Reshaping a minibinder for mRNA interferase

A phenylalanine sits on a helix of an mRNA interferase from Gemmatimonadaceae, its ring within reach of both helices of a 70-residue minibinder. Around it lie the target's valines, leucines and isoleucines, bordered by arginines and lysines. All structures and outcomes here are computed rather than measured, so each verdict on binding is a prediction drawn from a modelled interface.

Target sequence: MTGKSAGRVPLRGEVWQVELRPARGREQDGQRPAMIVSVDKFNRGASELVIVIPITKVNKQVASHVPVPRGEAGMEFDSYIKVEDIRSVSKERLVRYRGDLTWPRIEAVQRILRVLLDI

Starting binder: GDDDDDDDRRRRYFRMIVELYIKFLELEAQQDDMSDDEFDQLLEELAEEFREALRGFEDDDDDDDDDDDY

Predicted starting complex, target first:
């Protein structure tokens, strides 16, 4: 975030387009939607990092995936939050804001995180 | 053998990330019980713990799944 962009601070519960892998060819290749789960003050801080959970349109019927209906948070398709794939990324990888998840999605994600930790 | 076991590294990475995430949530829930300066100090300490822990984990060549396309 020290990067000189007119950046918006990501907030918990938002979905952003995020560059999760180095892109090849086109600049937008390798970008995926992801849920911001780190708390707002952490996102503002000097850490340069946020914690995100990637979102996919592929339904693998996995218990740790939280469905997000199309239209919510700017999702163009029925989508799935892959909670087990939670990771940190540099704020520099955040490309653009897409929309806000509803509280039931956020609560479901938090519940699954606690369950997965106990496995 | 166990030295190359990606499941073990991935489990430790997941555990580290989720435990730190929960510590951030708990700290946020107690924000009204402390000054802004104290909260910021504890948050930076968690962030530094996080950065140090990440240096012990390099996601190897496990590609993000092909089904990460949106």
């Amino acid at each position: 975030m020290t990067g000189k962009s007119a950046g918006r601070v990501p907030l918990r519960g938002e979905v952003w387009q995020v560059e999760l892998r180095p892109a090849r060819g086109r600049e937008q290749d390798g970008q995926r939607p992801a849920m911001i789960v780190s708390v707002d003050k952490f996102n503002r801080g000097a850490s340069e990092l946020v914690i995100v959970i990637p979102i996919t349109k592929v339904n693998k019927q996995v218990a740790s995936h939280v469905p997000v209906p199309r239209g919510e948070a700017g999702m163009e398709f029925d989508s799935y939050i892959k909670v087990e794939d939670i990771r940190s990324v540099s704020k520099e990888r955040l490309v653009r804001y897409r929309g806000d998840l509803t509280w039931p999605r956020i609560e479901a994600v938090q519940r699954i995180l606690r369950v997965l930790l106990d496995i | 053998g166990d030295d190359d076991d990606d499941d073990d590294r991935r489990r430790r990475y997941f555990r580290m990330i989720v435990e730190l995430y929960i510590k951030f949530l708990e700290l946020e829930a107690q924000q009204d019980d402390m000054s802004d300066d104290e909260f910021d100090q504890l948050l930076e300490e968690l962030a530094e713990e996080f950065r140090e822990a990440l240096r012990g984990f390099e996601d190897d060549d496990d590609d993000d799944d092909d089904d990460d396309d949106y």

That phenylalanine is target F42. The binder's first helix runs past it and along target V37, V39, I86, L113 and L117, while its second helix meets target K41, F42, L49 and S88. An aspartate-rich tail extends toward basic residues beyond. Each candidate is made from the best design so far and compared with it, and every change is to the binder.

Problem: What happens with R11->M/F24->P/D63->I, which alters the first helix and the tail?

Solution: The candidate ranks worse and is dropped. Binder F24 originally rests against target V39, F42 and I51, whereas R11 and D63 only graze the target. The variant cannot be placed reliably, so its contacts are unknown. Proline removes both the ring and a helical backbone hydrogen bond, making it the likeliest cause, though it is not tested alone.

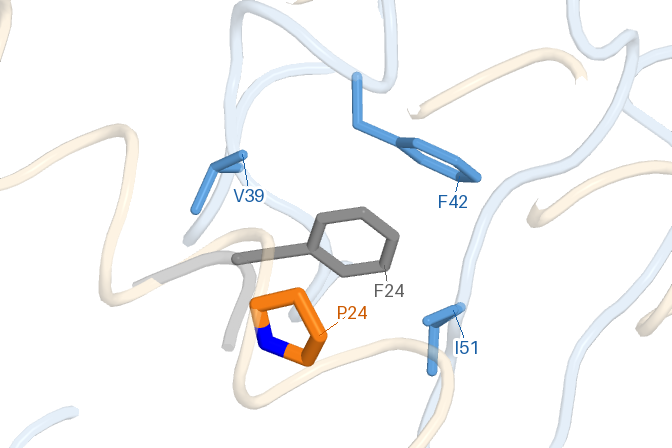
F24->P beside target V39, F42 and I51, with the old side chain gray, the new one orange and target residues blue. Here and below, any dashes link polar atoms that lie close in one sampled model; the discussion ignores those that don't recur across predictions.

Problem: How does D69->Y fare, trading a charge for a ring near the end of the tail?

Solution: Predicted affinity is about the same, and the starting design stays. The aspartate's salt bridge to target R32 gives way to glancing contact with target R32 and K57. Exposed charge pairs compete with water, which may explain why this one seems expendable.

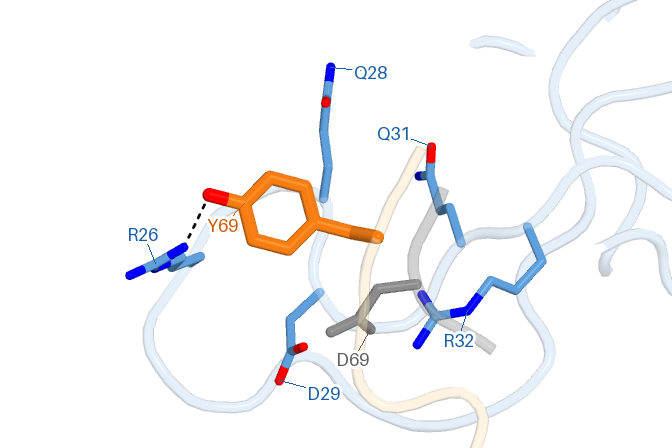
D69->Y with target R26, Q28, D29, Q31 and R32.

Problem: Does lengthening a tail acid with D65->E matter?

Solution: The change is predicted to be tolerated, with no gain, and is not kept. Binder D65 pairs with target K60 and K82, while the glutamate finds no lasting partner despite carrying the same charge. Those salt bridges apparently contribute little.

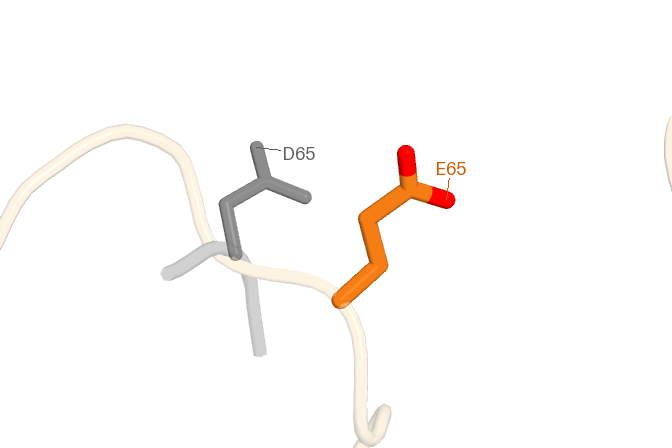
D65->E, with the old binder laid onto the new pose and no target residue near enough to draw.

Problem: What does Y13->S do in the first helix?

Solution: It makes a poorer predicted binder, so tyrosine stays. Binder Y13 lies against target R87 and hydrogen bonds to the backbone of target S88. With serine, no dependable arrangement of the complex emerges. Serine also has a hydroxyl, but probably cannot reach as far, and it offers no flat face to the arginine.

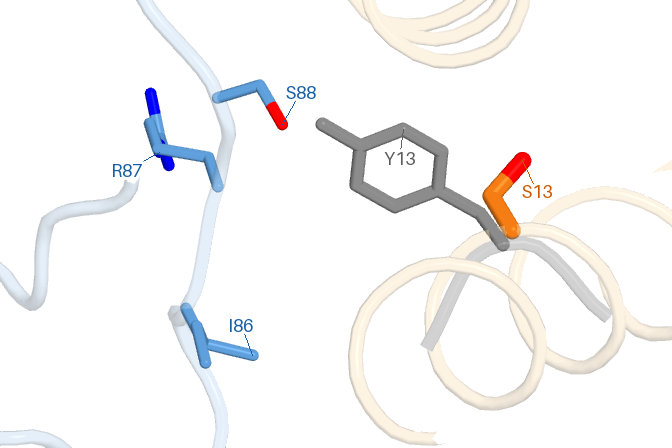
Y13->S with target I86, R87 and S88.

Problem: Farther along that helix, what is the effect of L25->Y?

Solution: This candidate scores below the starting design and is set aside. Binder L25 sits against target Q110, and the tyrosine variant has no trustworthy placement. A longer, rigid ring with a polar tip may fit badly in a space that accommodates leucine.

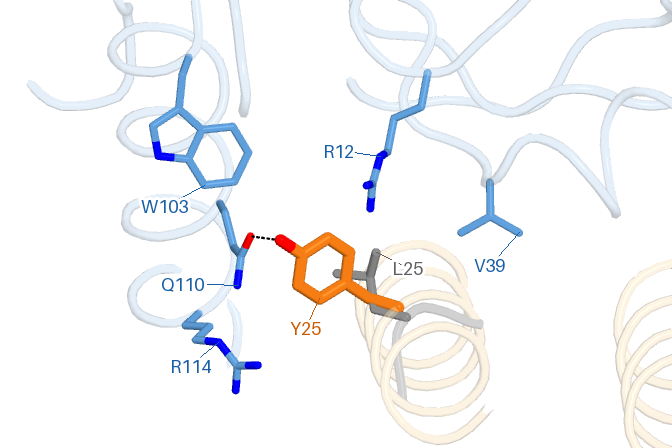
L25->Y among target R12, V39, W103, Q110 and R114.

Problem: How does L20->V/D61->F compare, with a smaller helix residue and an aromatic one in the tail?

Solution: It ranks better and becomes the best design so far. Neither position holds a steady contact with the target before or after, so the contacts do not explain the gain. An effect on the binder's own shape or charge is possible, but neither change can be credited individually.

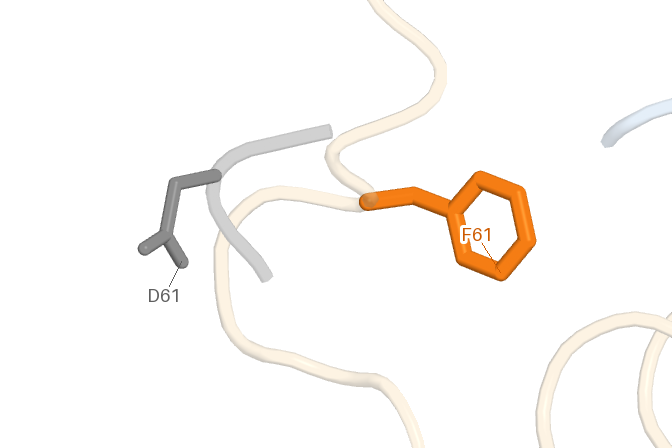
D61->F, with the old binder laid onto the new pose and no target residue within drawing range.

Problem: What if D65->I replaces a tail charge with a hydrocarbon?

Solution: The ranking hardly moves, and the change is not adopted. In the current design, binder D65 pairs with target R32 but also lies near the like-charged target D85. Isoleucine merely brushes target R21. Losing an attraction and a repulsion together may even out, or the position may simply matter little.

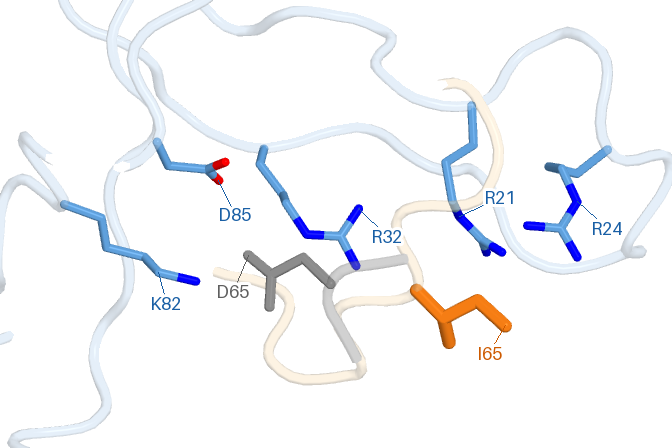
D65->I with target R21, R24, R32, K82 and D85.

Problem: How does a small branched side chain do in the tail, as D69->V?

Solution: It scores level with the best design so far, which stays in place. The salt bridge to target R32 is replaced by faint contact with target R32 and K57, while binder D68 settles against that arginine. The tail seems able to rearrange at little cost.

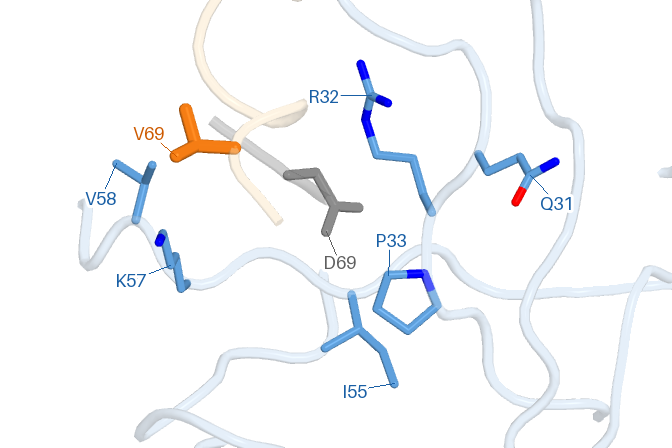
D69->V near target Q31, R32, P33 and K57.

Problem: What comes of exchanging one aromatic for another in the first helix, with Y21->W?

Solution: Predicted affinity is far higher, and the change is carried forward. Binder Y21 leans on target V37 and L113. Tryptophan keeps both, reaches target Q110 and adds a hydrogen bond to the backbone of target V37. Its broad indole ring carries an NH donor, so it plausibly covers more nonpolar surface while satisfying a backbone carbonyl. Because this change comes alone, the gain belongs to it.

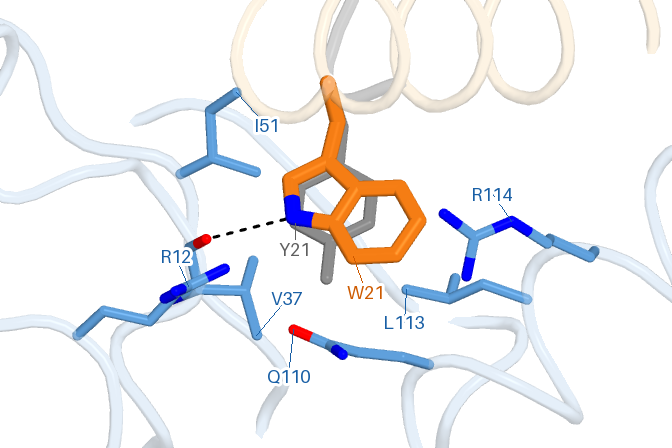
Y21->W among target V37, I51, Q110 and L113.

Problem: Where does Y13->I/F39->M/R51->K land, with changes in both helices?

Solution: It lands far below the best design so far and is discarded. Beforehand, binder Y13 engages target R87 and S88, F39 lies against target K41, and R51 skims target S47 and L49. Afterward, the binder's position is uncertain. Losing the tyrosine's ring and hydroxyl is a reasonable suspect given Y13->S, although the other changes may contribute.

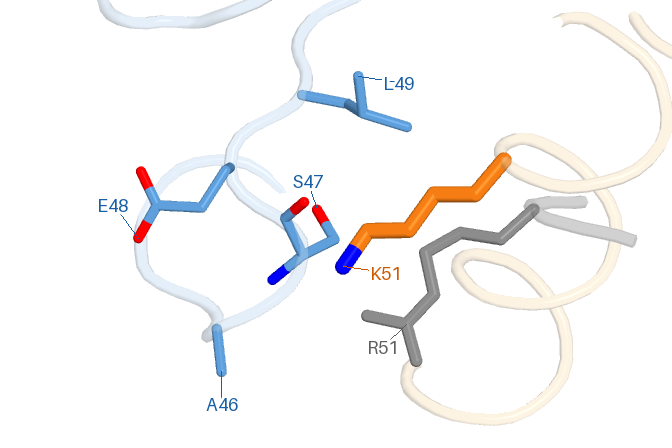
R51->K near target A46, S47, E48 and L49, with the variant laid onto the earlier design's pose.

Problem: What follows from V18->T, which keeps the shape but swaps a methyl for a hydroxyl?

Solution: Predicted affinity is lower, and valine is retained. Binder V18 touches target L113 and L117, while threonine keeps only the contact with L113. Leucine side chains offer a hydroxyl no hydrogen bond to replace those it makes in water, so this spot appears to need a nonpolar residue.

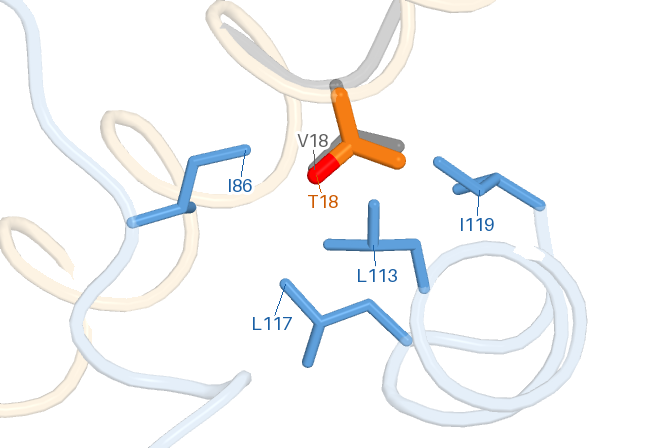
V18->T with target I86, L113, L117 and I119.

Problem: How does the design respond to I17->Y/E28->W/D40->Q?

Solution: The combination is predicted to be very damaging and is not kept. Binder I17 normally meets target I86, E28 pairs with target R12 and lies against target V39, and D40 pairs with target K41. No reliable complex is modelled for the variant. The larger rings may crowd the interface, and neither salt bridge can survive, but these effects cannot be separated.

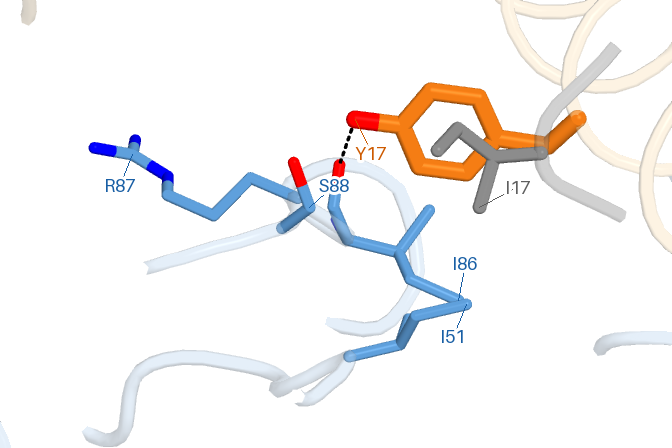
I17->Y beside target I51, I86, R87 and S88.

Problem: What about redistributing polar and nonpolar side chains with E28->I/L43->Q/A47->E?

Solution: This is a far poorer predicted binder, and it goes no further. Binder L43 rests on target K41, and A47 on target F42. The variant lacks a credible placement, so any reason is an inference. Glutamate puts bulk and charge where a methyl faced a ring, glutamine makes a nonpolar contact polar, and isoleucine cannot pair with target R12 as E28 does. Any of these could matter.

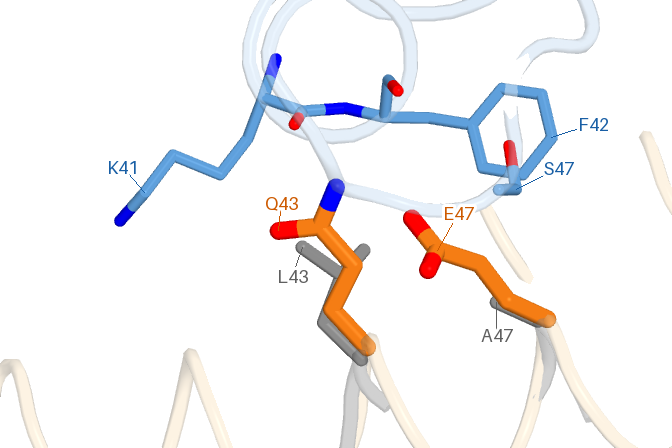
A47->E and L43->Q near target K41, F42 and S47, with the variant laid onto the earlier design's pose.

Problem: What results from E28->M/F39->I/D69->R, which makes the binder less negative?

Solution: The candidate ranks far worse and is left behind. It removes the acids that pair binder E28 with target R12 and, in this design, binder D69 with target R21. It also takes away the F39 ring that meets target K41. Its own contacts cannot be assigned with confidence. Adding positive charge near a basic surface could hurt, as could losing the ring.

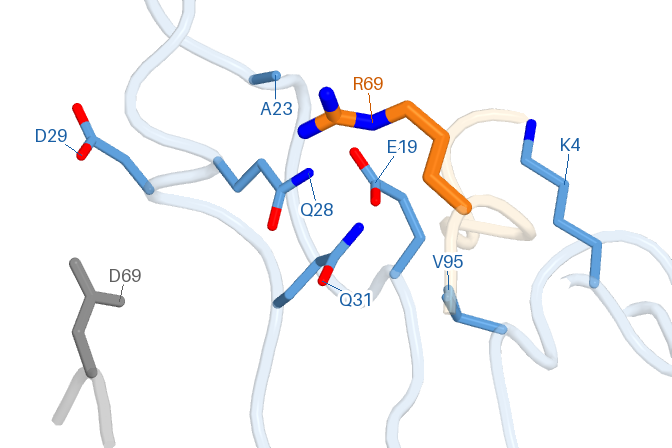
D69->R near target E19, A23, Q28, D29 and Q31, with the variant laid onto the earlier design's pose.

Problem: How does F24->L/D65->I/D69->P perform, altering the first helix and the tail?

Solution: It is predicted to be advantageous and becomes the best design so far. Leucine preserves the contacts of binder F24 with target V39 and F42 and, unlike the earlier proline there, suits a helix. Binder position 65 has no steady partner before or after. P69 gives up the salt bridge to target R21 and only grazes target R32 and K57.

Elsewhere, the backbone of binder D68 gains a hydrogen bond to target R32, and binder D63 no longer sits near the like charge of target D85. A better-seated tail may be responsible, but no single change is isolated as the cause.

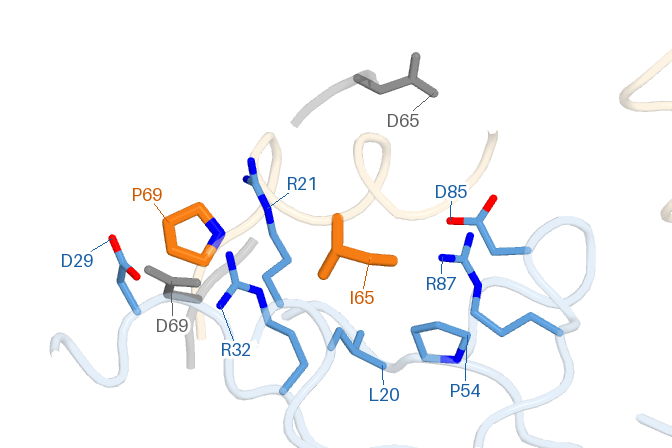
D69->P and D65->I with target R21, D29, R32, D85 and R87.

Problem: In the second helix, what does A47->G/L54->H bring?

Solution: It brings lower predicted affinity and is not carried forward. Binder A47 nestles against target F42, whereas glycine makes only slight contact with target F42 and S47. Histidine keeps the leucine's contact with target S88, adds a hydrogen bond to it and reaches target L49. Binder I17 also meets target S88 now. Glycine's missing methyl and greater flexibility may outweigh these additions, or histidine may itself be costly to bury.

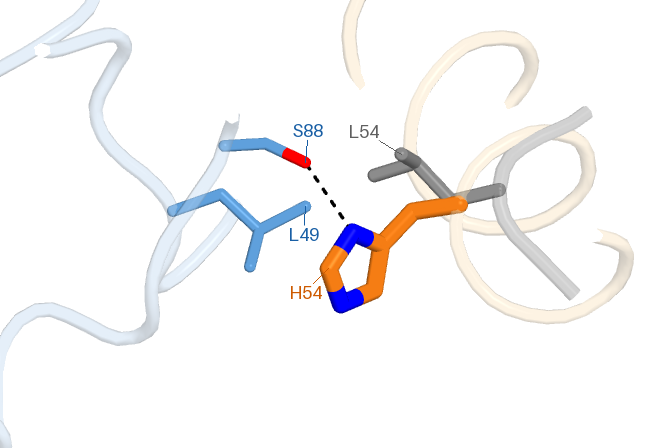
L54->H beside target L49 and S88.

Problem: What happens when E28->D shortens an acid in the first helix?

Solution: The candidate ranks about the same, so glutamate stays. Aspartate still touches target V39 but loses the salt bridge to target R12, which binder L25 now contacts. In the tail, D68 loses its links to target R32 and K82, and Y70 leaves target T56. None of these interactions seems essential, which cautions against blaming the earlier E28 combinations on the lost salt bridge alone.

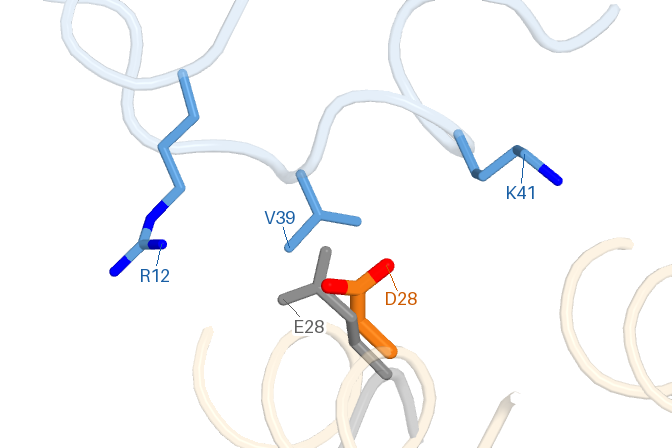
E28->D with target R12, V39 and K41.

The best design overall carries L20->V/Y21->W/F24->L/D61->F/D65->I/D69->P. It ranks far better than the start, and its interface is predicted with confidence.

Final binder: GDDDDDDDRRRRYFRMIVEVWIKLLELEAQQDDMSDDEFDQLLEELAEEFREALRGFEDDFDDDIDDDPY

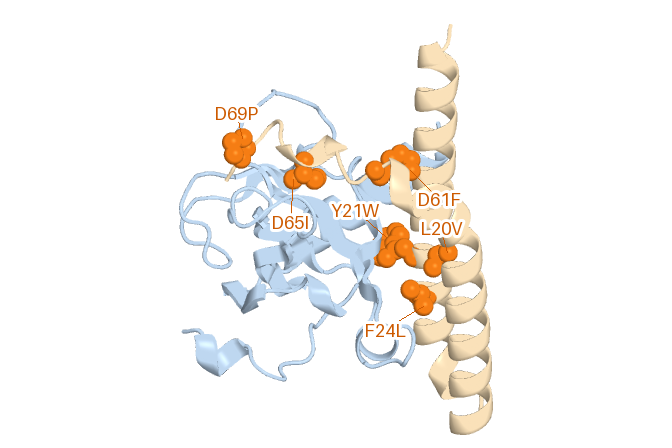
The final complex, with the target pale blue, the binder pale orange and side chains that differ from the start as orange spheres.

For this target, the predictions favor a largely nonpolar helical face with aromatic residues that also hydrogen bond to the target's backbone. The clearest cases are binder W21, against target V37, Q110 and L113, and binder Y13, against target R87 and S88. Between them, position 18 does better with valine than with a polar lookalike. Binder F14 and I17 help cover target I86, though neither is tested alone.

Around target F42, the favored design has leucine at binder position 24 and a small alanine at 47, supported by nonpolar L25, F39, L43, F50 and L54. Most of that evidence comes from combined changes or from contacts alone. The tail is more forgiving: positions 65 and 69 can give up their salt bridges for uncharged side chains.

The predictions argue against serine at binder position 13, threonine at 18 and tyrosine at 25. More tentatively, they disfavor proline or glycine on the contacting faces of the helices, a charge facing target F42, and a positive residue at the end of the tail.